Side-chain changes in a nanobody against a peptidylprolyl isomerase

The surface covered by this nanobody was a hydrophobic pocket lined with aromatic rings, together with the charged and polar residues around its rim. It belonged to the target, a peptidylprolyl isomerase from an amniote. All the structures, and every shift in binding, came from computation and not from measurement.

Target sequence: LEEFRLPKKLEGPPKYTKSVLKKGDKTNFPKKGDVVHCWYTGTLQDGTVFDTNIQTSAKKKKNAKPLSFKVGVGKVIRGWDEALLTMSKGEKARLEIEPEWAYGKKGQPDAKIPPNAKLTFEVELVDID

Starting nanobody sequence: QVQLVESGGGLVQAGGSLRLSCAASGFDFPNAIMAWYRQAPGKQRELVAAIVFSGRANYADFVKGRFTISRGNAKNTVYLQMNSLSVEDTAVYYCATSHTVSRDPDDAYWGQGTQVTVSS

A model of the two together, with the target as the first chain:
Amino acid sequence: LEEFRLPKKLEGPPKYTKSVLKKGDKTNFPKKGDVVHCWYTGTLQDGTVFDTNIQTSAKKKKNAKPLSFKVGVGKVIRGWDEALLTMSKGEKARLEIEPEWAYGKKGQPDAKIPPNAKLTFEVELVDID
Amino acid sequence: QVQLVESGGGLVQAGGSLRLSCAASGFDFPNAIMAWYRQAPGKQRELVAAIVFSGRANYADFVKGRFTISRGNAKNTVYLQMNSLSVEDTAVYYCATSHTVSRDPDDAYWGQGTQVTVSS
């Protein structure tokens, strides 16, 4: 049942942008609750790669595998949840995510993401279950 | 089933060294942030060190260069080399895991902990 006393625009505009780097199949989009499988690289504004699951050395590639998670249900930062629902299977995109839809004022100390950090990700959606 | 098993704790004299190990299984280790936390009696659990899969490490300010976190990705193991220990380092040390894009970093999986006791 829709809450018709609240305007739909209370959340304001999206706190991320998406730029398509490689087109997907444009027919298979994840739905909320689907399990998605992704390659990614995350970068701070200063160019520092704070994490990636993409490996370039042959030794490390045999241990690499896509990140898997249930999309659209709050398991990941909001910028990822929102963006991946718009991506089709095979799509690679650059995401620029404002702190409000990433880690906000707290940051993420485990990955050395400071407070109020805008994050850049390159994400490839390789499969949907 | 996620399992994190810490080892290498014990009794050590001030100024001494210990090496903690954490054997990990049952989760997506290549996509994981691995971390060590500690908790002294009557205090809140605090981050000691964390390391992402690529090897980028982060340390709490109190470490002051004394500890080194590392990971053996082929062995699904994370280590904490602890040097120049003082009585202030006495605590239970916990291995923990999460991933970079997790919405709640405090929803990490935790081991049972290993006691480190530093005597003066």
């Amino acid at each position: 049942l829709e809450e018709f006393r609240l305007p739909k625009k209370l959340e304001g505009p999206p706190k991320y942008t998406k730029s398509v780097l490689k087109k997907g199949d444009k027919t298979n989009f994840p739905k909320k609750g689907d399990v998605v499988h992704c390659w990614y690289t995350g970068t701070l504004q200063d160019g520092t790669v704070f994490d990636t699951n993409i490996q370039t050395s042959a030794k490390k590639k045999k241990n690499a595998k896509p990140l898997s998670f249930k999309v659209g249900v709050g398991k990941v930062i909001r910028g990822w949840d929102e963006a991946l629902l718009t991506m089709s299977k095979g799509e690679k995109a650059r995401l620029e995510i404002e702190p409000e839809w990433a880690y906000g004022k707290k940051g993420q100390p485990d990955a050395k993401i400071p407070p109020n950090a805008k994050l850049t990700f390159e994400v490839e959606l390789v499969d949907i279950d | 089933q996620v399992q994190l098993v810490e080892s290498g704790g014990g009794l050590v004299q001030a100024g001494g060294s210990l090496r903690l190990s954490c054997a990990a299984s049952g989760f997506d280790f290549p996509n994981a942030i691995m971390a060590w936390y500690r908790q002294a009696p009557g205090k809140q659990r605090e981050l000691v060190a964390a390391i992402v899969f690529s090897g980028r490490a982060n340390y709490a300010d109190f470490v002051k260069g004394r500890f080194t976190i590392s990971r053996g990705n082929a062995k699904n193991t994370v280590y904490l080399q602890m040097n120049s220990l003082s009585v202030e380092d006495t605590a239970v040390y916990y291995c923990a895991t999460s991933h970079t894009v997790s919405r709640d970093p405090d929803d990490a999986y935790w081991g049972q902990g290993t006691q480190v006791t530093v005597s003066s």

In the starting model, the binder's CDR3 loop placed Val101 in the pocket, against target Val76, Trp80 and Phe121. CDR1 lay near target Lys65, while CDR2 and nearby framework residues covered the target's Asp51 strand and its loop from Pro109 to Lys112. Residues were numbered sequentially along each chain, without an antibody numbering scheme. Each trial changed the running best binder and was compared with it.

The first trial changed alanine 108 to lysine in CDR3, and the design ranked far better. The alanine had made no lasting contact with the target, whereas the lysine formed a salt bridge with target Asp110. A long, positively charged side chain could apparently reach an acidic group to which a methyl had nothing to offer. This design became the running best.

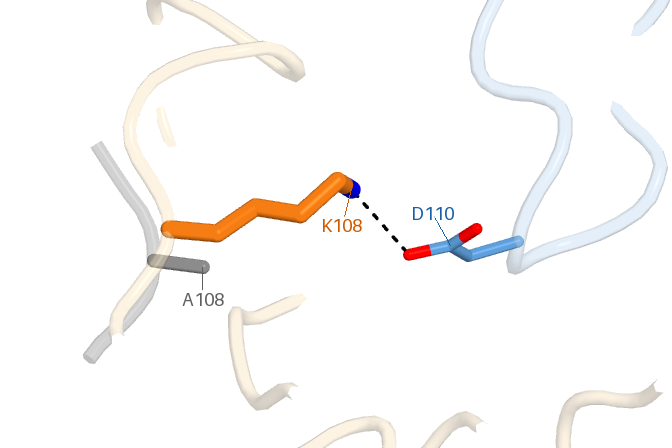
Alanine 108 to lysine beside target Asp110, with the old side chain in gray, the new one in orange and the target in blue. Only one of the repeated predictions is pictured each time, with dashes for its possible hydrogen bonds; the text follows the consensus of the predictions, so the two can differ.

Next, threonine 100 to proline in CDR3 was predicted to be advantageous. The threonine had rested against target Phe50 and Asp51, hydrogen bonding to Asp51 and, through its backbone, to Tyr103. Proline traded these for contact with target Leu67, while binder Phe53, His99 and Val101 gained contacts with target Asn53, Phe69 and Ile77, respectively. Proline restricts the backbone, so it may have held the loop in a snugger shape that outweighed the lost hydrogen bonds. The change was kept alongside Lys108.

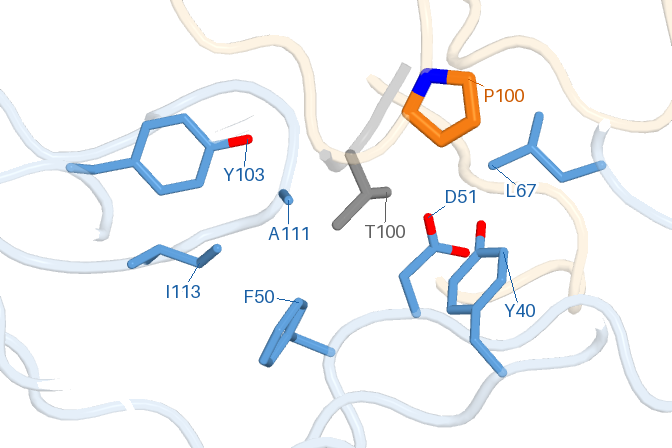
Threonine 100 to proline, with target Phe50, Asp51, Leu67 and Tyr103.

In CDR2, alanine 50 to serine left predicted affinity about the same. Both residues lay against target Asp110, and the serine added a hydrogen bond to its backbone. A hydroxyl must give up water to make such a bond, which may have cancelled the benefit. The running best retained alanine.

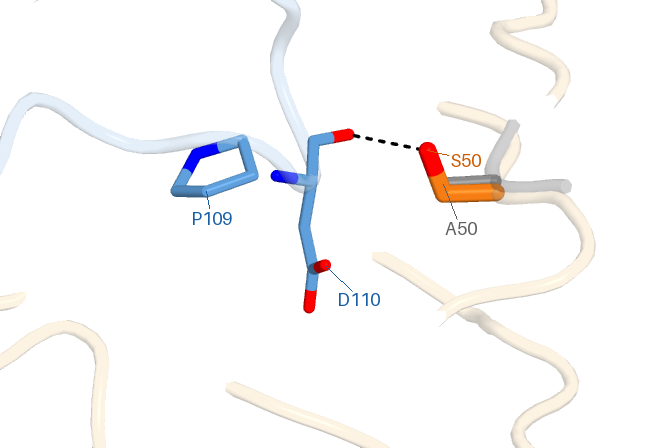
Alanine 50 to serine, next to target Pro109 and Asp110.

Changing phenylalanine 53 to alanine, also in CDR2, was expected to enhance affinity. The ring had touched target Asn53, Gln55 and Ala64. With it gone, the backbones of binder Ala53 and Ser54 hydrogen bonded to target Asp51, and Ser54 also paired with the backbone of target Thr52. The bulky ring had probably kept CDR2 from settling against this strand, despite making contacts of its own. Ala53 joined Pro100 and Lys108 in the running best.

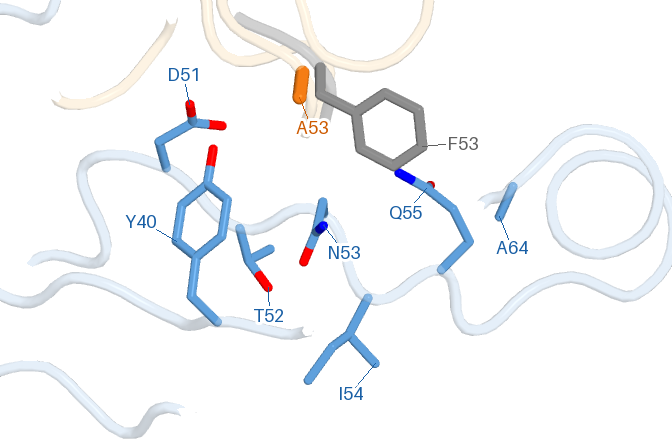
Phenylalanine 53 to alanine, with target Asp51, Thr52, Asn53, Gln55 and Ala64.

The fifth trial, serine 102 to isoleucine in CDR3, ranked level with the running best and was not kept. The backbone hydrogen bond to target Tyr103 survived, and the larger side chain reached target Lys75. Elsewhere, binder Ile33 gained contact with target Asp110, while binder Val101 lost contact with target Tyr40. The added hydrophobic surface seemed to bring no net benefit.

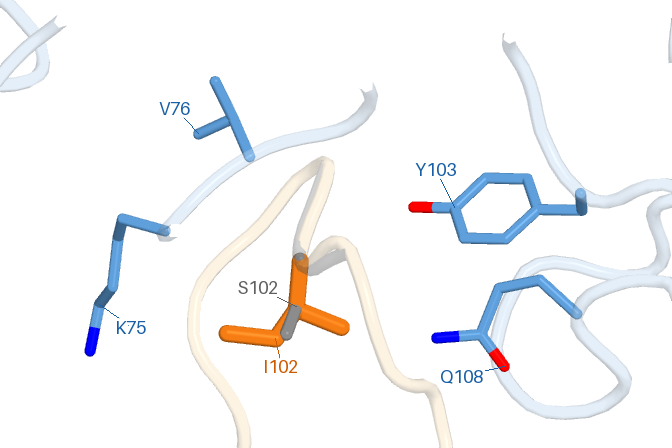
Serine 102 to isoleucine, among target Lys75, Val76, Tyr103 and Gln108.

At the same position, serine 102 to aspartate was predicted to be tolerated, without a gain. Aspartate kept the backbone bond to target Tyr103 and added a salt bridge with target Lys75. Binder Pro105 picked up target Gln108, and binder Val101 drew away from target Tyr40. The new charge pair may only have repaid the cost of shedding water, and serine stayed.

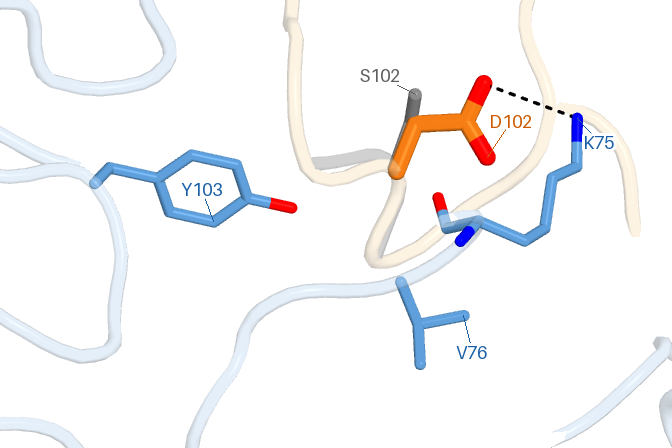
Serine 102 to aspartate, with target Lys75, Val76 and Tyr103.

One residue along CDR3, arginine 103 to asparagine made little difference to the ranking. The arginine had stretched across target Gly74, Val76, Ile77 and Arg78, with a hydrogen bond to the Val76 backbone and a salt bridge to Asp81. Asparagine retained only the contacts with Val76 and Ile77 and a backbone pairing with target Lys75, and binder Pro105 lost touch with target Lys106. The arginine's long reach apparently mattered less than it looked, though it remained in the running best.

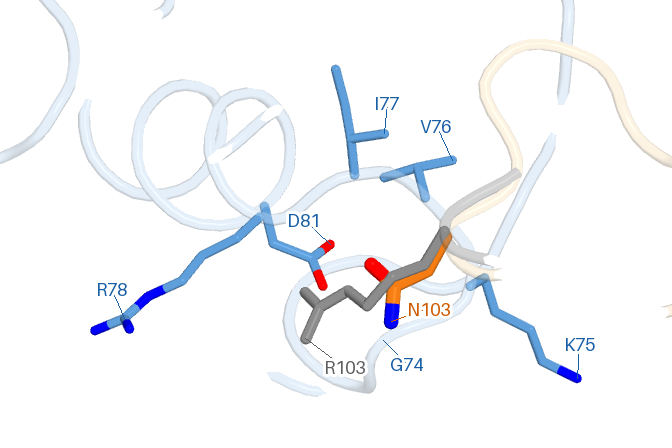
Arginine 103 to asparagine, with target Gly74 through Arg78 and Asp81.

Predicted affinity also held steady when arginine 56 was changed to serine in CDR2. The arginine had lain against target Phe50 and Lys112 and hydrogen bonded to the Ala111 backbone. Serine made no consistent contact, and binder Val101 lost target Tyr40. However, the arginine had also put a positive charge near that of Lys112, so relief from repulsion may have balanced the losses. The change was set aside.

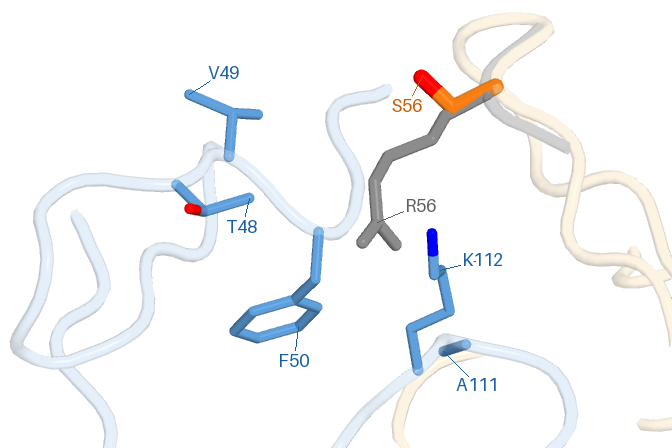
Arginine 56 to serine, near target Phe50, Ala111 and Lys112.

In CDR1, aspartate 28 to glutamate ranked about the same. Aspartate had formed a salt bridge with target Lys65. The longer glutamate still touched that lysine but bonded instead to the side chain and backbone of target Ser68, while binder Ala53 and Pro105 gained contacts with target Asn53 and Gln108. This looked like an even exchange of polar partners, and aspartate was retained.

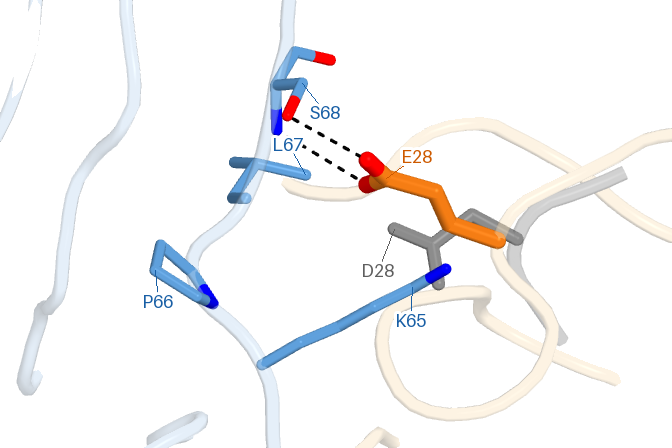
Aspartate 28 to glutamate, alongside target Lys65, Pro66, Leu67 and Ser68.

The tenth trial changed isoleucine 33 to leucine in CDR1, with a neutral predicted effect. Isoleucine had only grazed target Gln108 and Asp110. Leucine sat more firmly against Asp110, as did binder Leu47, and binder Pro105 met target Gln108. Extra hydrocarbon contact with these polar residues was presumably worth little, and the running best stood.

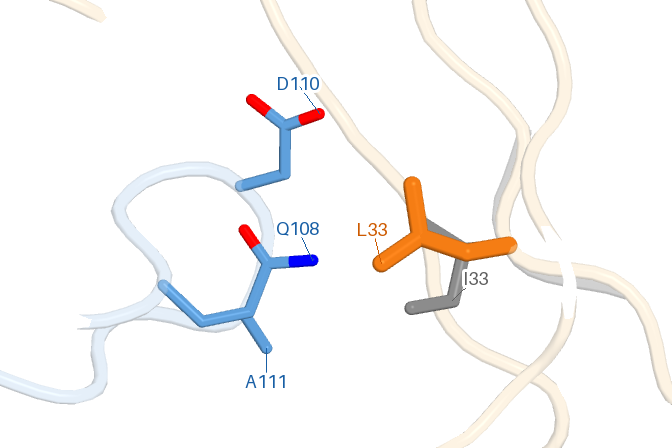
Isoleucine 33 to leucine, with target Gln108, Asp110 and Ala111.

Back in CDR3, valine 101 to isoleucine was expected neither to enhance nor to reduce affinity. Both side chains nestled among target Tyr40, Val76, Ile77, Trp80 and Phe121, and both residues paired with the Ile77 backbone. The pocket seemed to have room for another carbon, but that carbon found no new partner. Valine was carried forward.

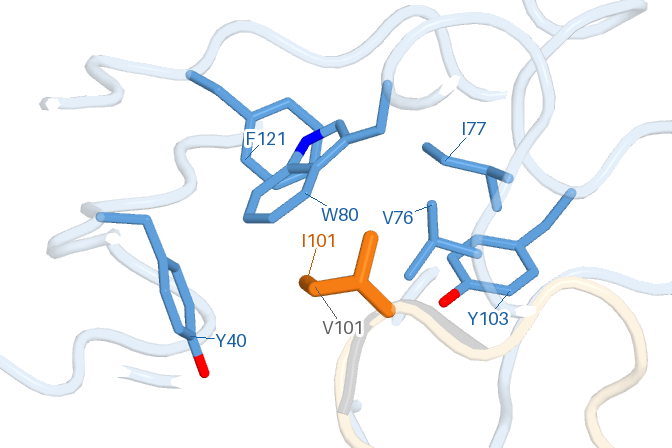
Valine 101 to isoleucine, surrounded by target Tyr40, Val76, Ile77, Trp80 and Phe121.

Changing aspartate 104 to glutamate in CDR3 left the ranking essentially unmoved. The aspartate's salt bridge with target Lys106 disappeared, and glutamate found no stable replacement. Binder Pro105 also shifted from target Lys106 to Gln108. That salt bridge probably contributed little, as is common when water competes for the charges. The change was not adopted.

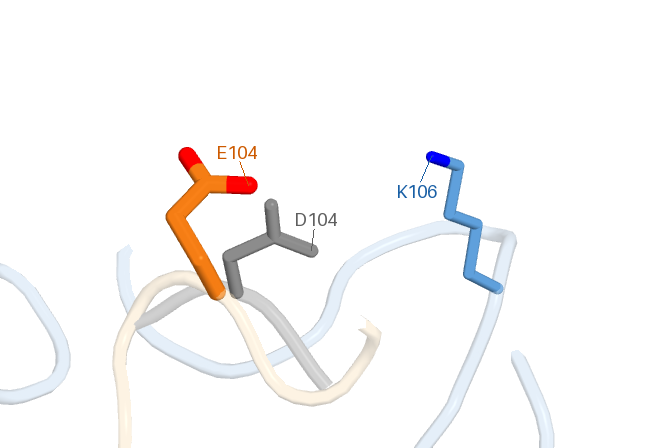
Aspartate 104 to glutamate, with target Lys106.

Near the base of CDR3, serine 98 to tyrosine was predicted to be damaging. Serine had only brushed target Gln108 and Asp110, whereas the tyrosine pressed against Gln108. Binder Asn58 moved its hydrogen bond from the backbone of target Pro109 to that of Asp110, binder Val101 lost target Tyr40, and binder Asp104 lost its bridge to target Lys106. The ring may have crowded this target loop and disturbed the fit around it. Serine stayed in place.

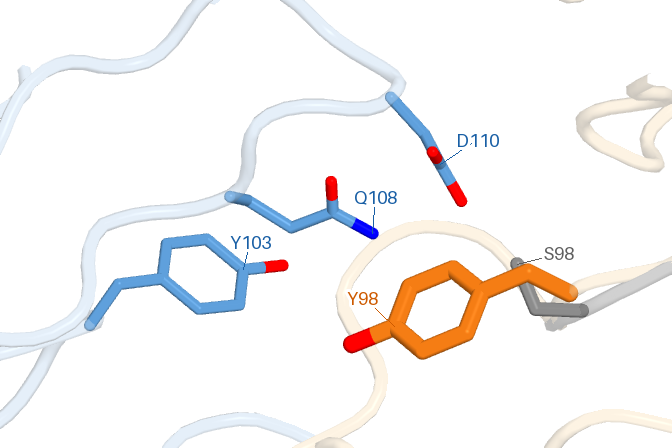
Serine 98 to tyrosine, beside target Tyr103, Gln108 and Asp110.

With aspartate 106 changed to asparagine in CDR3, predicted affinity was about the same. Removing the charge ended this residue's salt bridge with target Lys106. Binder Asp104 and Pro105 let go of that lysine too, and Pro105 touched target Gln108 instead. The whole cluster around Lys106 thus appeared dispensable, although the running best kept its aspartate.

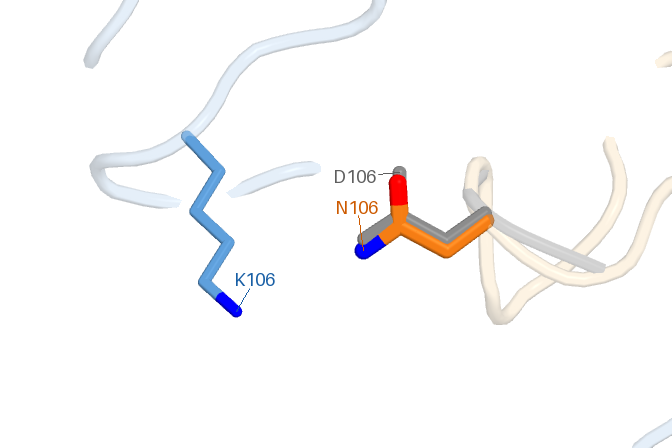
Aspartate 106 to asparagine, with target Lys106.

The fifteenth trial, valine 52 to serine in CDR2, gave lower predicted affinity and was discarded. Valine had fitted against target Asp51 and Ala111, while serine scarcely reached Asp51. The backbone hydrogen bonds from binder Ala53 and Ser54 to the target's Asp51 and Thr52 were lost as well. New contacts from binder Tyr37 and Asn58 to target Asp110, and from binder Arg56 to target Val49, did not compensate. The branched, nonpolar valine probably braced CDR2 where its backbone could meet the strand.

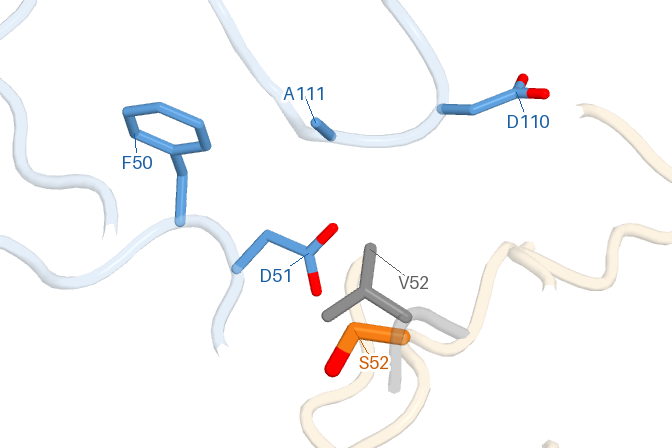
Valine 52 to serine, with target Phe50, Asp51, Asp110 and Ala111.

Nearby in CDR2, alanine 50 to isoleucine ranked worse. Isoleucine still touched target Asp110, but binder Tyr37 lost its hydrogen bond to that residue and binder Asn58 lost its bond to the target Pro109 backbone. The bridge from binder Asp104 to target Lys106 also went. Since serine had been tolerated here, the likely problem was bulk that displaced the target loop. Alanine was retained.

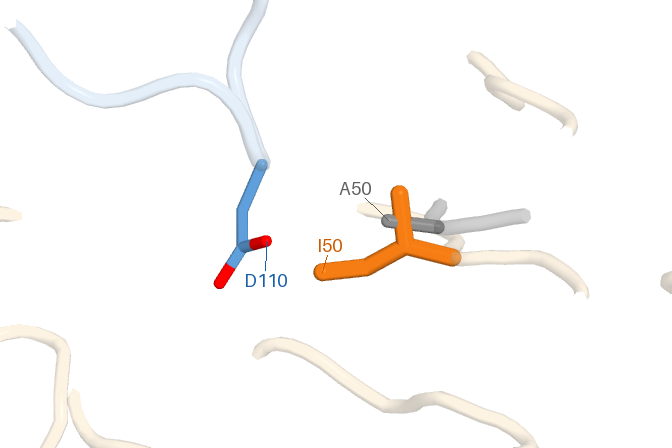
Alanine 50 to isoleucine, next to target Asp110.

Serine 102 to valine in CDR3 was predicted to be tolerated but offered no advantage, so it was not kept. The backbone bond to target Tyr103 persisted, and binder Pro105 gained contact with target Gln108. Serine, isoleucine, aspartate and valine had all ranked alike here, suggesting that the position worked mainly through its backbone.

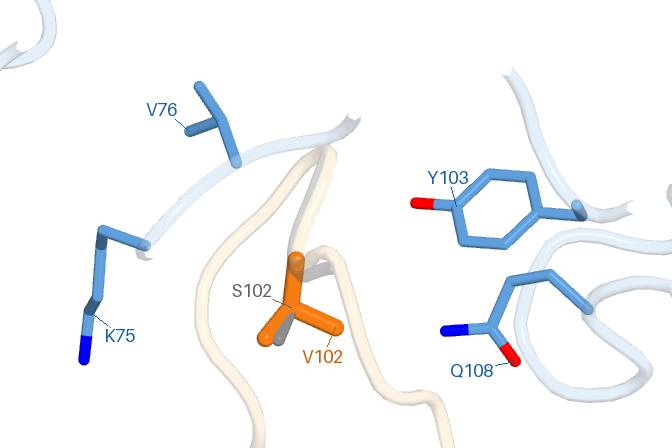
Serine 102 to valine, with target Lys75, Val76, Tyr103 and Gln108.

Changing arginine 103 to lysine in CDR3 produced a similar ranking and left the running best as it was. Lysine kept the contacts with target Gly74 and Val76 and the backbone pairing with Lys75, while binder Pro105 gained target Gln108. Gone were the contacts with target Ile77 and Arg78, the hydrogen bond to Val76 and the bridge to Asp81. As with asparagine, the surviving backbone bond and Val76 contact may have been enough.

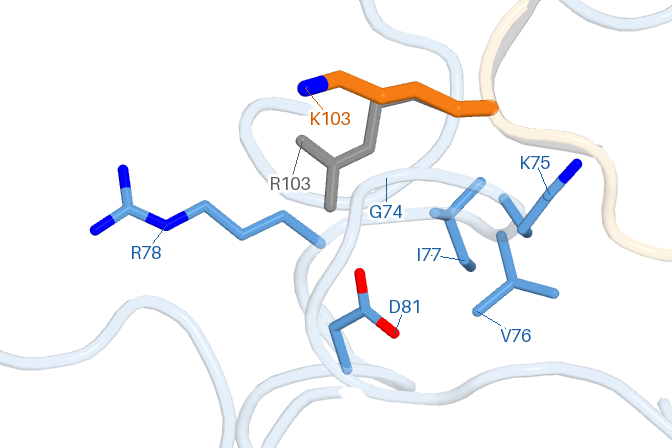
Arginine 103 to lysine, with target Gly74 through Arg78 and Asp81.

The best design overall combined alanine 108 to lysine, threonine 100 to proline and phenylalanine 53 to alanine. It ranked far better than the start, and its interface was predicted with confidence.

Final nanobody sequence: QVQLVESGGGLVQAGGSLRLSCAASGFDFPNAIMAWYRQAPGKQRELVAAIVASGRANYADFVKGRFTISRGNAKNTVYLQMNSLSVEDTAVYYCATSHPVSRDPDDKYWGQGTQVTVSS

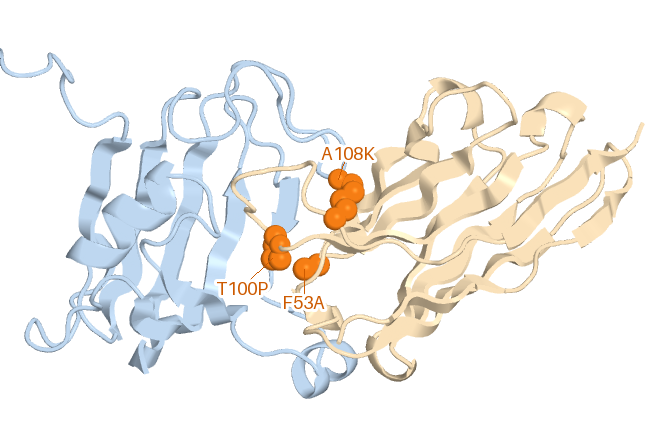
The whole final complex, with the target in pale blue, the binder in pale orange and the side chains that differ from the start as orange spheres.

Taken together, the predictions favored a binder that occupied the pocket and fitted closely to its rim. The change with a large predicted benefit put a long, positive side chain at binder position 108, opposite target Asp110. In the pocket, valine and isoleucine served equally at binder position 101, although nothing polar was tried there, and proline was preferred to threonine at 100. Along the target's Asp51 strand, the predictions favored a nonpolar valine at binder position 52 and a small residue at 53, a combination that seemed to let the CDR2 backbone make its hydrogen bonds.

Binder positions 102 and 103 accepted varied side chains while keeping their backbone bonds, and salt bridges to target Lys65, Lys75, Asp81 and Lys106 came or went with little predicted effect. What the predictions argued against was bulk at binder positions 50 and 98, where small residues faced the target's Asp110 loop, along with a large ring at 53 or a small polar residue in place of the valine at 52.